The binder covers a largely helical surface of an alkyl hydroperoxide reductase from Flavobacteriaceae. A loop bearing a tryptophan leads into a helix with exposed nonpolar side chains and lysines, and a second helix adds an arginine and a phenylalanine alongside. All structures and binding effects described here are computed, not measured.

Target sequence: MLKKFLYILFVVSLTVQAQKTTFSKEALEEKMTAIDGSEITFGNILKKYEGKVIVLDIWASWCSDCIKGMPKVKKLQEAYKNSNTVFVFMSLDRAKDSWKKGIERFSVIGEHYFIDAGWKPSAFCKDIELDWIPRYMIIDKTGKIAYYKAIKANDEQFINYLKSLQ

Starting binder, an 87-residue minibinder: QLEPLDHANYRSAEDLVEAFRERREQYRAAYRANGEDPDDPYVDFLALIEVLWSVDEEEQPDLHAVVDAAIAEFDNSPAWAAFKARQ

Predicted starting complex, target first:
């Protein structure tokens, strides 16, 4: 009886866990660099694409798993090229030169921003509990987090959820 | 900048090794021409990634896995660790 009761409490705890739907104030206020060199907060990046489904892709040009996965990301971009979906790439490269060279070398198509603070000091990276790249997230048309964490662009649950938000 | 490798229908792992060696040398030559170090570990990284991308994973999953394993080994190499530390 006690083991079944503890199992039920454990399962209920897992099924009741609230999914994070918003970013912290500190993450929203974090300053980043747009591809044209201008400064923009993460909150204003989200506002810029309000009304669109956002696929976030957190990557770096030194990340082998990020680069290996790029063909699968490009397959998703092709599938959604005529939809109200935008692909937003957030770079953890340590230098803007490496970031821009990486975009060119790997033909990374989409909206590009640089995380000036770097991985460890970034309030954005802390808020999303970033422990691995590539990291994928889906933000819905209202700016809410709809899918918190995927590490593969061909993750079946991630793909199905993205399709459901169309 | 070098043009990306086209998709190829490789016959064997030996063809993958040859494709890697050829692409690696192209990148080494480009690095020398630009006054950059042709022994930069990023040269090997670029060549490995492009060979991986040139293999159709659905048509040739076993050959794709061979290159993927080579990239995993490279990713754990001391040369790559030193490169990442310098970034």
């Amino acid at each position: 009886m006690l083991k079944k009761f503890l199992y039920i409490l454990f399962v209920v705890s897992l099924t009741v866990q609230a999914q994070k739907t918003t970013f912290s104030k500190e993450a929203l206020e974090e300053k980043m660099t747009a591809i044209d060199g201008s400064e923009i907060t993460f909150g204003n990046i989200l506002k810029k694409y309000e009304g669109k489904v956002i696929v976030l892709d957190i990557w770096a040009s030194w990340c082998s798993d990020c680069i290996k996965g790029m063909p699968k990301v490009k397959k998703l971009q092709e599938a959604y090229k005529n939809s109200n979906t935008v692909f937003v790439f957030m770079s953890l490269d340590r230098a803007k030169d490496s970031w821009k060279k990486g975009i060119e070398r790997f033909s990374v198509i989409g909206e590009h921003y640089f995380i000036d603070a770097g991985w460890k000091p970034s309030a954005f990276c802390k808020d999303i509990e970033l422990d691995w790249i590539p990291r994928y997230m889906i933000i819905d048309k209202t700016g809410k987090i709809a899918y918190y964490k995927a590490i593969k662009a061909n993750d079946e649950q991630f793909i199905n959820y993205l399709k459901s938000l169309q | 900048q070098l043009e990306p490798l086209d998709h190829a229908n490789y016959r064997s792992a030996e063809d993958l090794v040859e494709a890697f060696r050829e692409r690696r040398e192209q990148y080494r030559a480009a690095y020398r021409a630009n006054g950059e170090d042709p022994d930069d570990p990023y040269v090997d990284f670029l060549a490995l990634i492009e060979v991986l991308w040139s293999v159709d994973e659905e048509e040739q999953p076993d050959l794709h896995a061979v290159v993927d394993a080579a990239i995993a080994e490279f990713d754990n190499s001391p040369a790559w660790a030193a490169f990442k530390a310098r970034q």

The starting binder is the first lead, and all mutations are in the binder.

## Step 1: Y31V/I49V/K84Y

Y31 grazes target R105, I49 rests against target I67 and K68, and K84 lies on target W62. The prediction flags a possible large loss of affinity. The variant cannot be placed reliably on the target. Valine may underfill the space at 49, but the three effects cannot be separated.

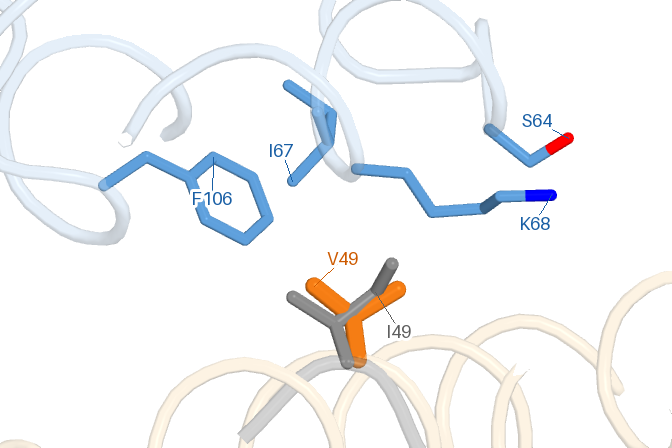
I49V near target S64, I67, K68 and F106, with the old side chain gray, the new one orange and target residues blue. In every panel, a dashed line is a polar contact in that particular model; a bond that most other predictions lack is treated as absent in the text.

## Step 2: I49M/I71Q

Both isoleucines contact target K68, and I49 also meets target I67. Of the two designs, the current lead is predicted to bind far better. The variant's placement is uncertain. A flexible methionine and a polar glutamine may support the lysine's hydrocarbon stem less well.

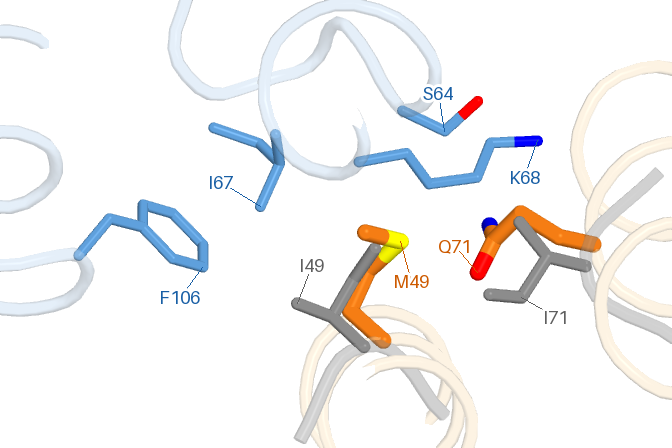
I49M/I71Q with target S64, I67, K68 and F106.

## Step 3: E36Q/D75E/Q87K

D75 hydrogen-bonds to target S64, while E36 brushes target K101 and Q87 brushes target R94 and S98. In simulations, the variant is predicted to bind much less favorably than the current lead. No dependable binding mode emerges. Removing an acid and adding a lysine may suit this basic surface poorly, and glutamate may overreach the serine.

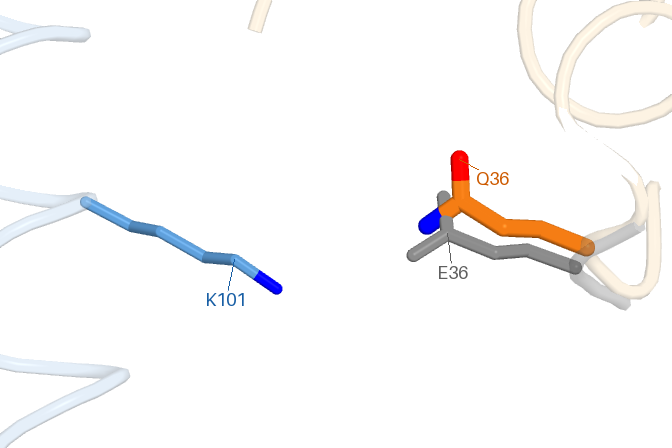
E36Q, overlaid on the lead's pose, with target K101.

## Step 4: L52V/D68N/D75Q

Binder L52 leans on target K68, binder D68 forms a salt bridge with that lysine, and D75 bonds to target S64. A possible steep drop in affinity is predicted. The complex is poorly defined, perhaps because two negative charges vanish and the nonpolar contact shortens.

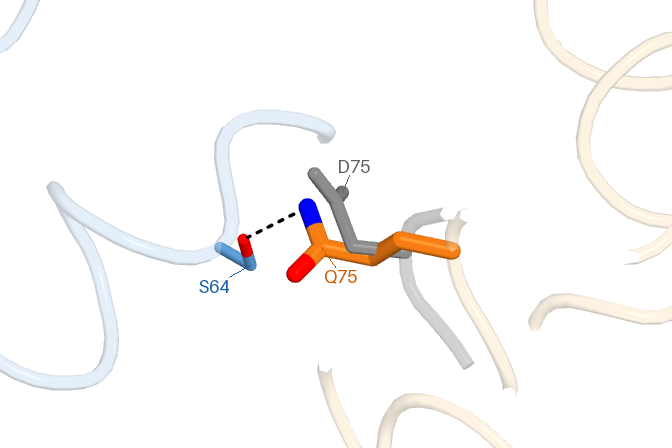
D75Q beside target S64.

## Step 5: F45L/E58K

F45 sits against target S64 and I67, whereas E58 has no lasting contact. The current lead is by far the better predicted binder of the pair. The variant has no clear docking position. Leucine may cover less surface than the ring, and the charge reversal may also contribute.

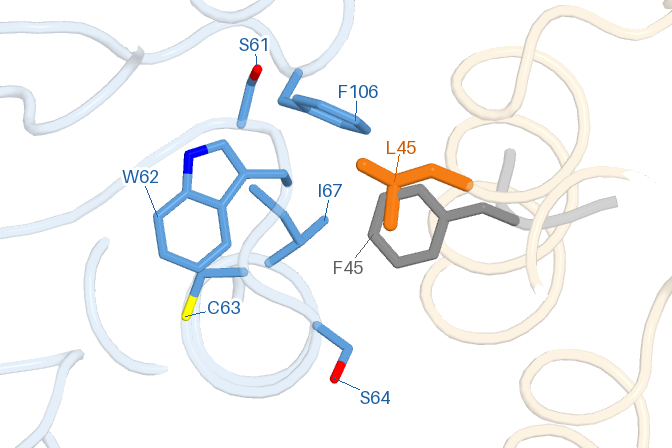
F45L, overlaid on the lead's pose, with target S61 to S64, I67 and F106.

## Step 6: F45L/D68S

F45 covers target S64 and I67, and binder D68 pairs with target K68. The modelled variant is expected to bind far less favorably than the current lead. Its orientation is unresolved. Serine cannot form the salt bridge, so F45L again cannot be blamed alone.

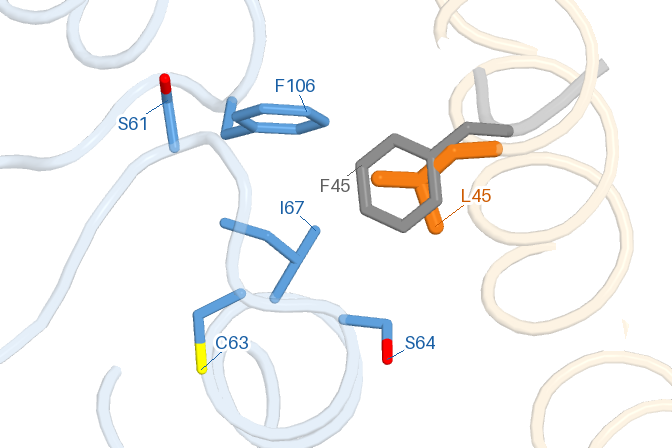
F45L near target S61, C63, S64, I67 and F106.

## Step 7: Y42I/V51L/D75P

Y42 hydrogen-bonds to the backbone of target S61 and contacts target R105. V51 has no regular partner, and D75 bonds to target S64. The calculation flags a possible major affinity loss. No reliable complex results. Neither new side chain at 42 or 75 can hydrogen-bond, and proline may distort helix 3.

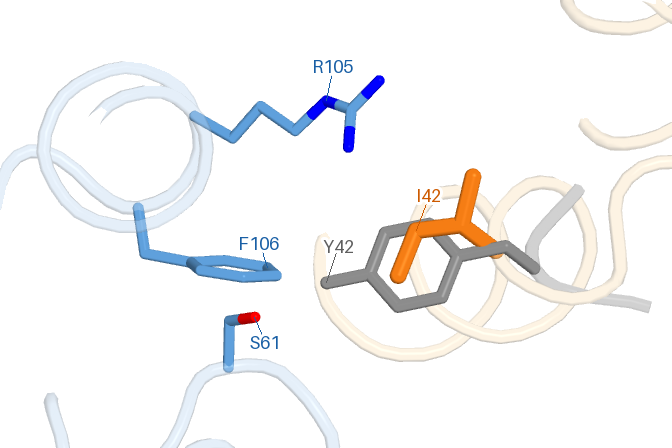
Y42I, overlaid on the lead's pose, with target S61, R105 and F106.

## Step 8: D6P

D6 lies in a loop and makes no persistent target contact. Of the two designs, the variant is the better predicted binder, and it becomes the current lead. P6 also stays clear of the target, so contacts do not explain the gain. Proline may stiffen the loop.

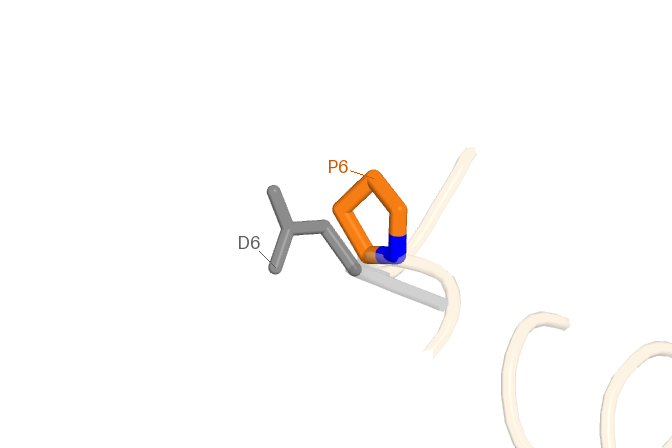
D6P, with no target residue close enough to draw.

## Step 9: F45Y/D68E

F45 contacts target S64 and I67, and binder D68 is salt-bridged to target K68. In simulations, the variant's computed binding is much less favorable than that of the current lead.

Y45 hydrogen-bonds to the backbone of target S61, C63 and S64 and contacts target W62 and S64, but leaves I67. Binder E68 only skims target K68. I49 trades that lysine for target F106, and E58 pairs with target K75, while Y31 loses a hydrogen bond to target R105 and Y42 leaves F106. The new polar bonds apparently fail to repay the weakened hold on I67 and K68.

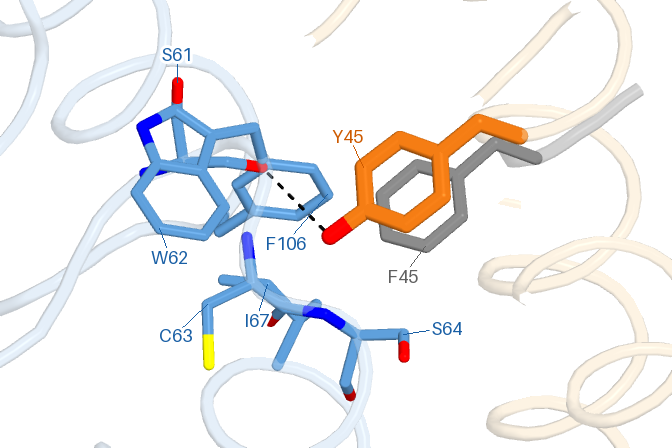
F45Y with target S61 to S64, I67 and F106.

## Step 10: L46F/L52M/W80T

L46 rests on target R105 and F106, L52 on target K68, and W80 on target W62. The prediction points to a possible large affinity loss. The variant's position is ambiguous. Phenylalanine may crowd its site, and threonine offers W62 little surface.

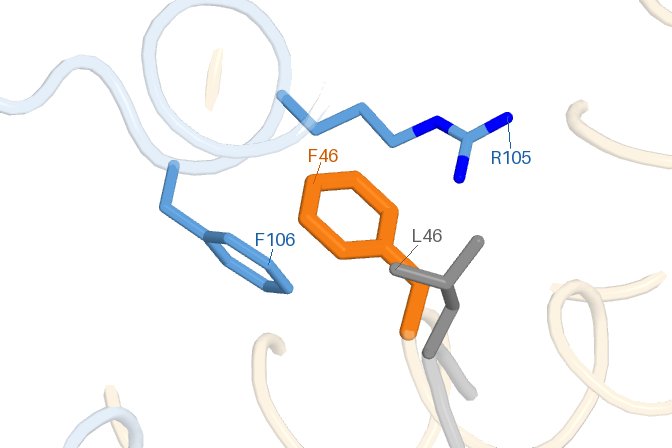
L46F beside target R105 and F106.

## Step 11: F45L/L52S/K84N

F45 meets target S64 and I67, L52 meets target K68, and K84 meets target W62. Between the two, the current lead is expected to bind far better. The variant settles into no trustworthy arrangement, plausibly because all three contacts lose nonpolar surface.

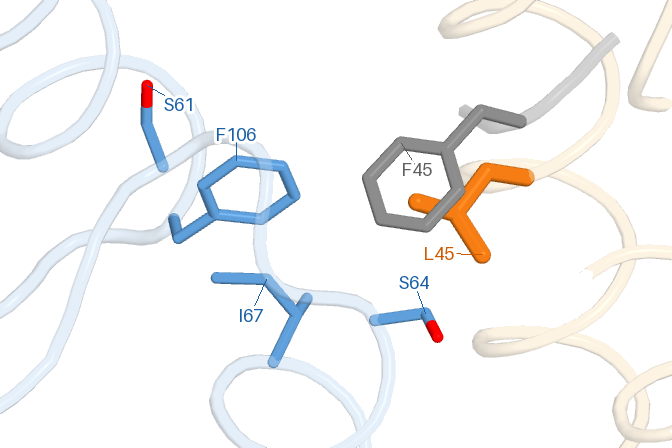
F45L among target S61, S64, I67 and F106.

## Step 12: R11E/W80Y

R11 has no stable target contact, and W80 lies against target W62. The variant is predicted to bind more favorably and becomes the current lead, retaining D6P.

Y80 hydrogen-bonds to the backbone of target W62, and D75 nestles against target S64. Y31 and Q87 lose hydrogen bonds to target R105 and S98, respectively, and Y42 leaves target F106. The new backbone bond may help, as may the added negative charge, although E11 stays off the target.

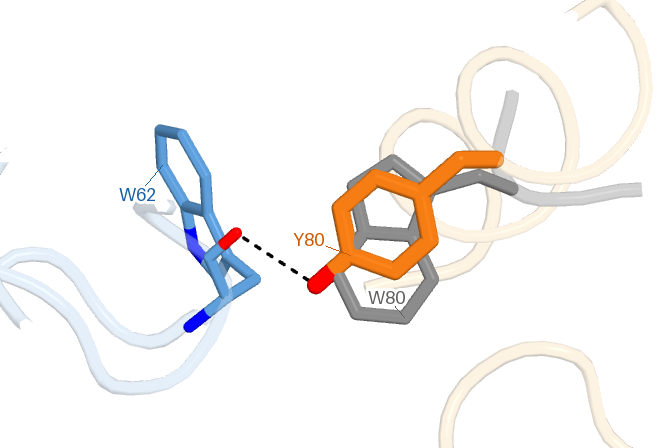
W80Y beside target W62.

## Step 13: Y42H/I71R

Y42 touches target S61 and bonds to its backbone, while I71 supports target K68. A possible sharp fall in affinity is predicted. The binding geometry is uncertain. Histidine may not reach the backbone, and arginine could repel the lysine.

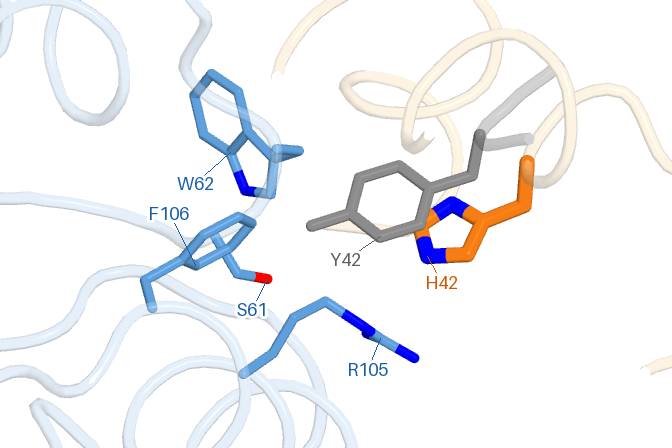
Y42H, overlaid on the lead's pose, with target S61, W62, R105 and F106.

## Step 14: L46F

L46 contacts target R105 and F106. Of the two designs, the current lead is much the better predicted binder.

F46 keeps both partners, but Y42 shifts its hydrogen bond off the backbone of target S61 to the side chain. F45 gains contact with target F106, and Q87 forms a backbone hydrogen bond with target R94. The larger ring probably alters how helix 2 sits. Tested alone here, L46F may also account for part of the loss in step 10.

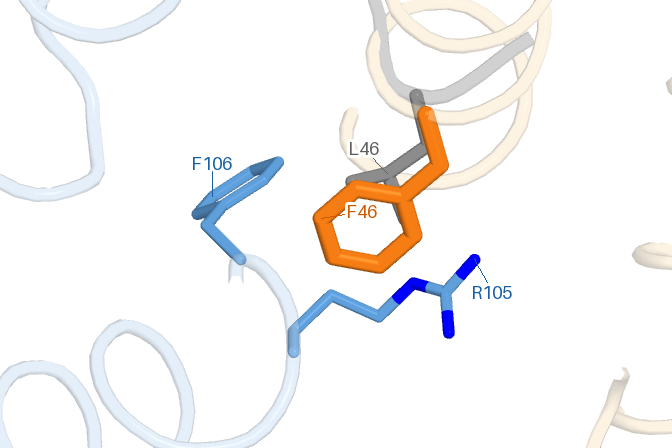
L46F with target R105 and F106.

## Step 15: Y27V/A30E/L52M

Y27 and A30, in helix 1, lack consistent target contacts, and L52 leans on target K68. In simulations, the variant is predicted to bind more favorably, and it becomes the current lead.

E30 forms a salt bridge with target R105, V27 grazes that arginine, and M52 keeps the K68 contact. Binder E50 also pairs with R105, although binder R23 brings a like charge close. The two salt bridges are a plausible source of the gain, but no mutation is isolated. L52M, also present in step 10, is evidently tolerable in this setting.

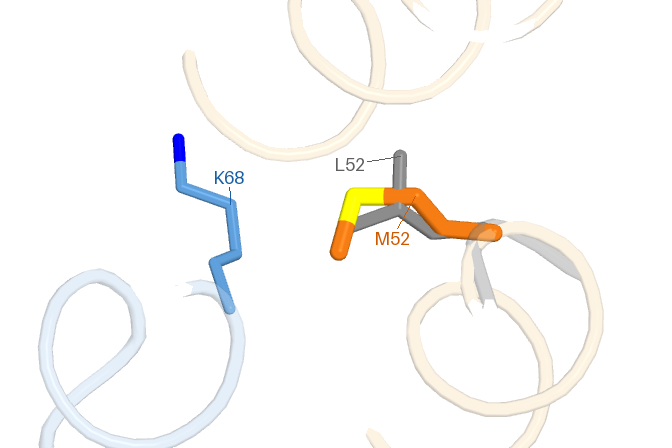
L52M beside target K68.

## Final design and target preferences

The best design carries D6P/R11E/Y27V/A30E/L52M/W80Y. It is predicted to bind far better than the starting binder, with a confidently modelled interface.

Final sequence: QLEPLPHANYESAEDLVEAFRERREQVRAEYRANGEDPDDPYVDFLALIEVMWSVDEEEQPDLHAVVDAAIAEFDNSPAYAAFKARQ

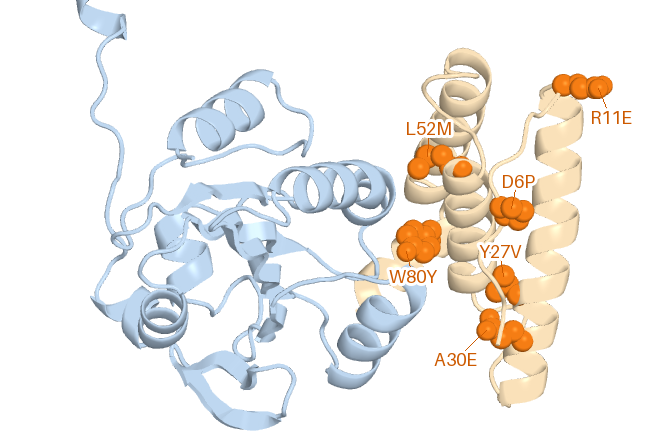
The final complex, with the target pale blue, the binder pale orange and side chains that differ from the start as orange spheres.

The predictions favor a closely fitted nonpolar core on binder helix 2. F45 and I49 cover target I67, and L46 meets target R105 and F106. W53, never mutated, contacts target I67, M70, P71 and F106 and bonds to the I67 backbone. Target K68 is held by binder I49, I71 and leucine or methionine at 52, with an aspartate at binder position 68 to pair with its charge.

Around this core, the models favor acids facing basic residues: binder E30 and E50 at target R105, E36 at K101, and E57 at K72. Binder Y42 and Y80 bond to the backbone of target S61 and W62, respectively. Binder D75 engages target S64, and binder K84 and Q87 lie against W62.

The clearest change to avoid is phenylalanine at 46. The predictions also disfavor variants that replace binder Y42, F45, I49, D68, I71 or D75, or add positive charge, although these changes were only tested in combination.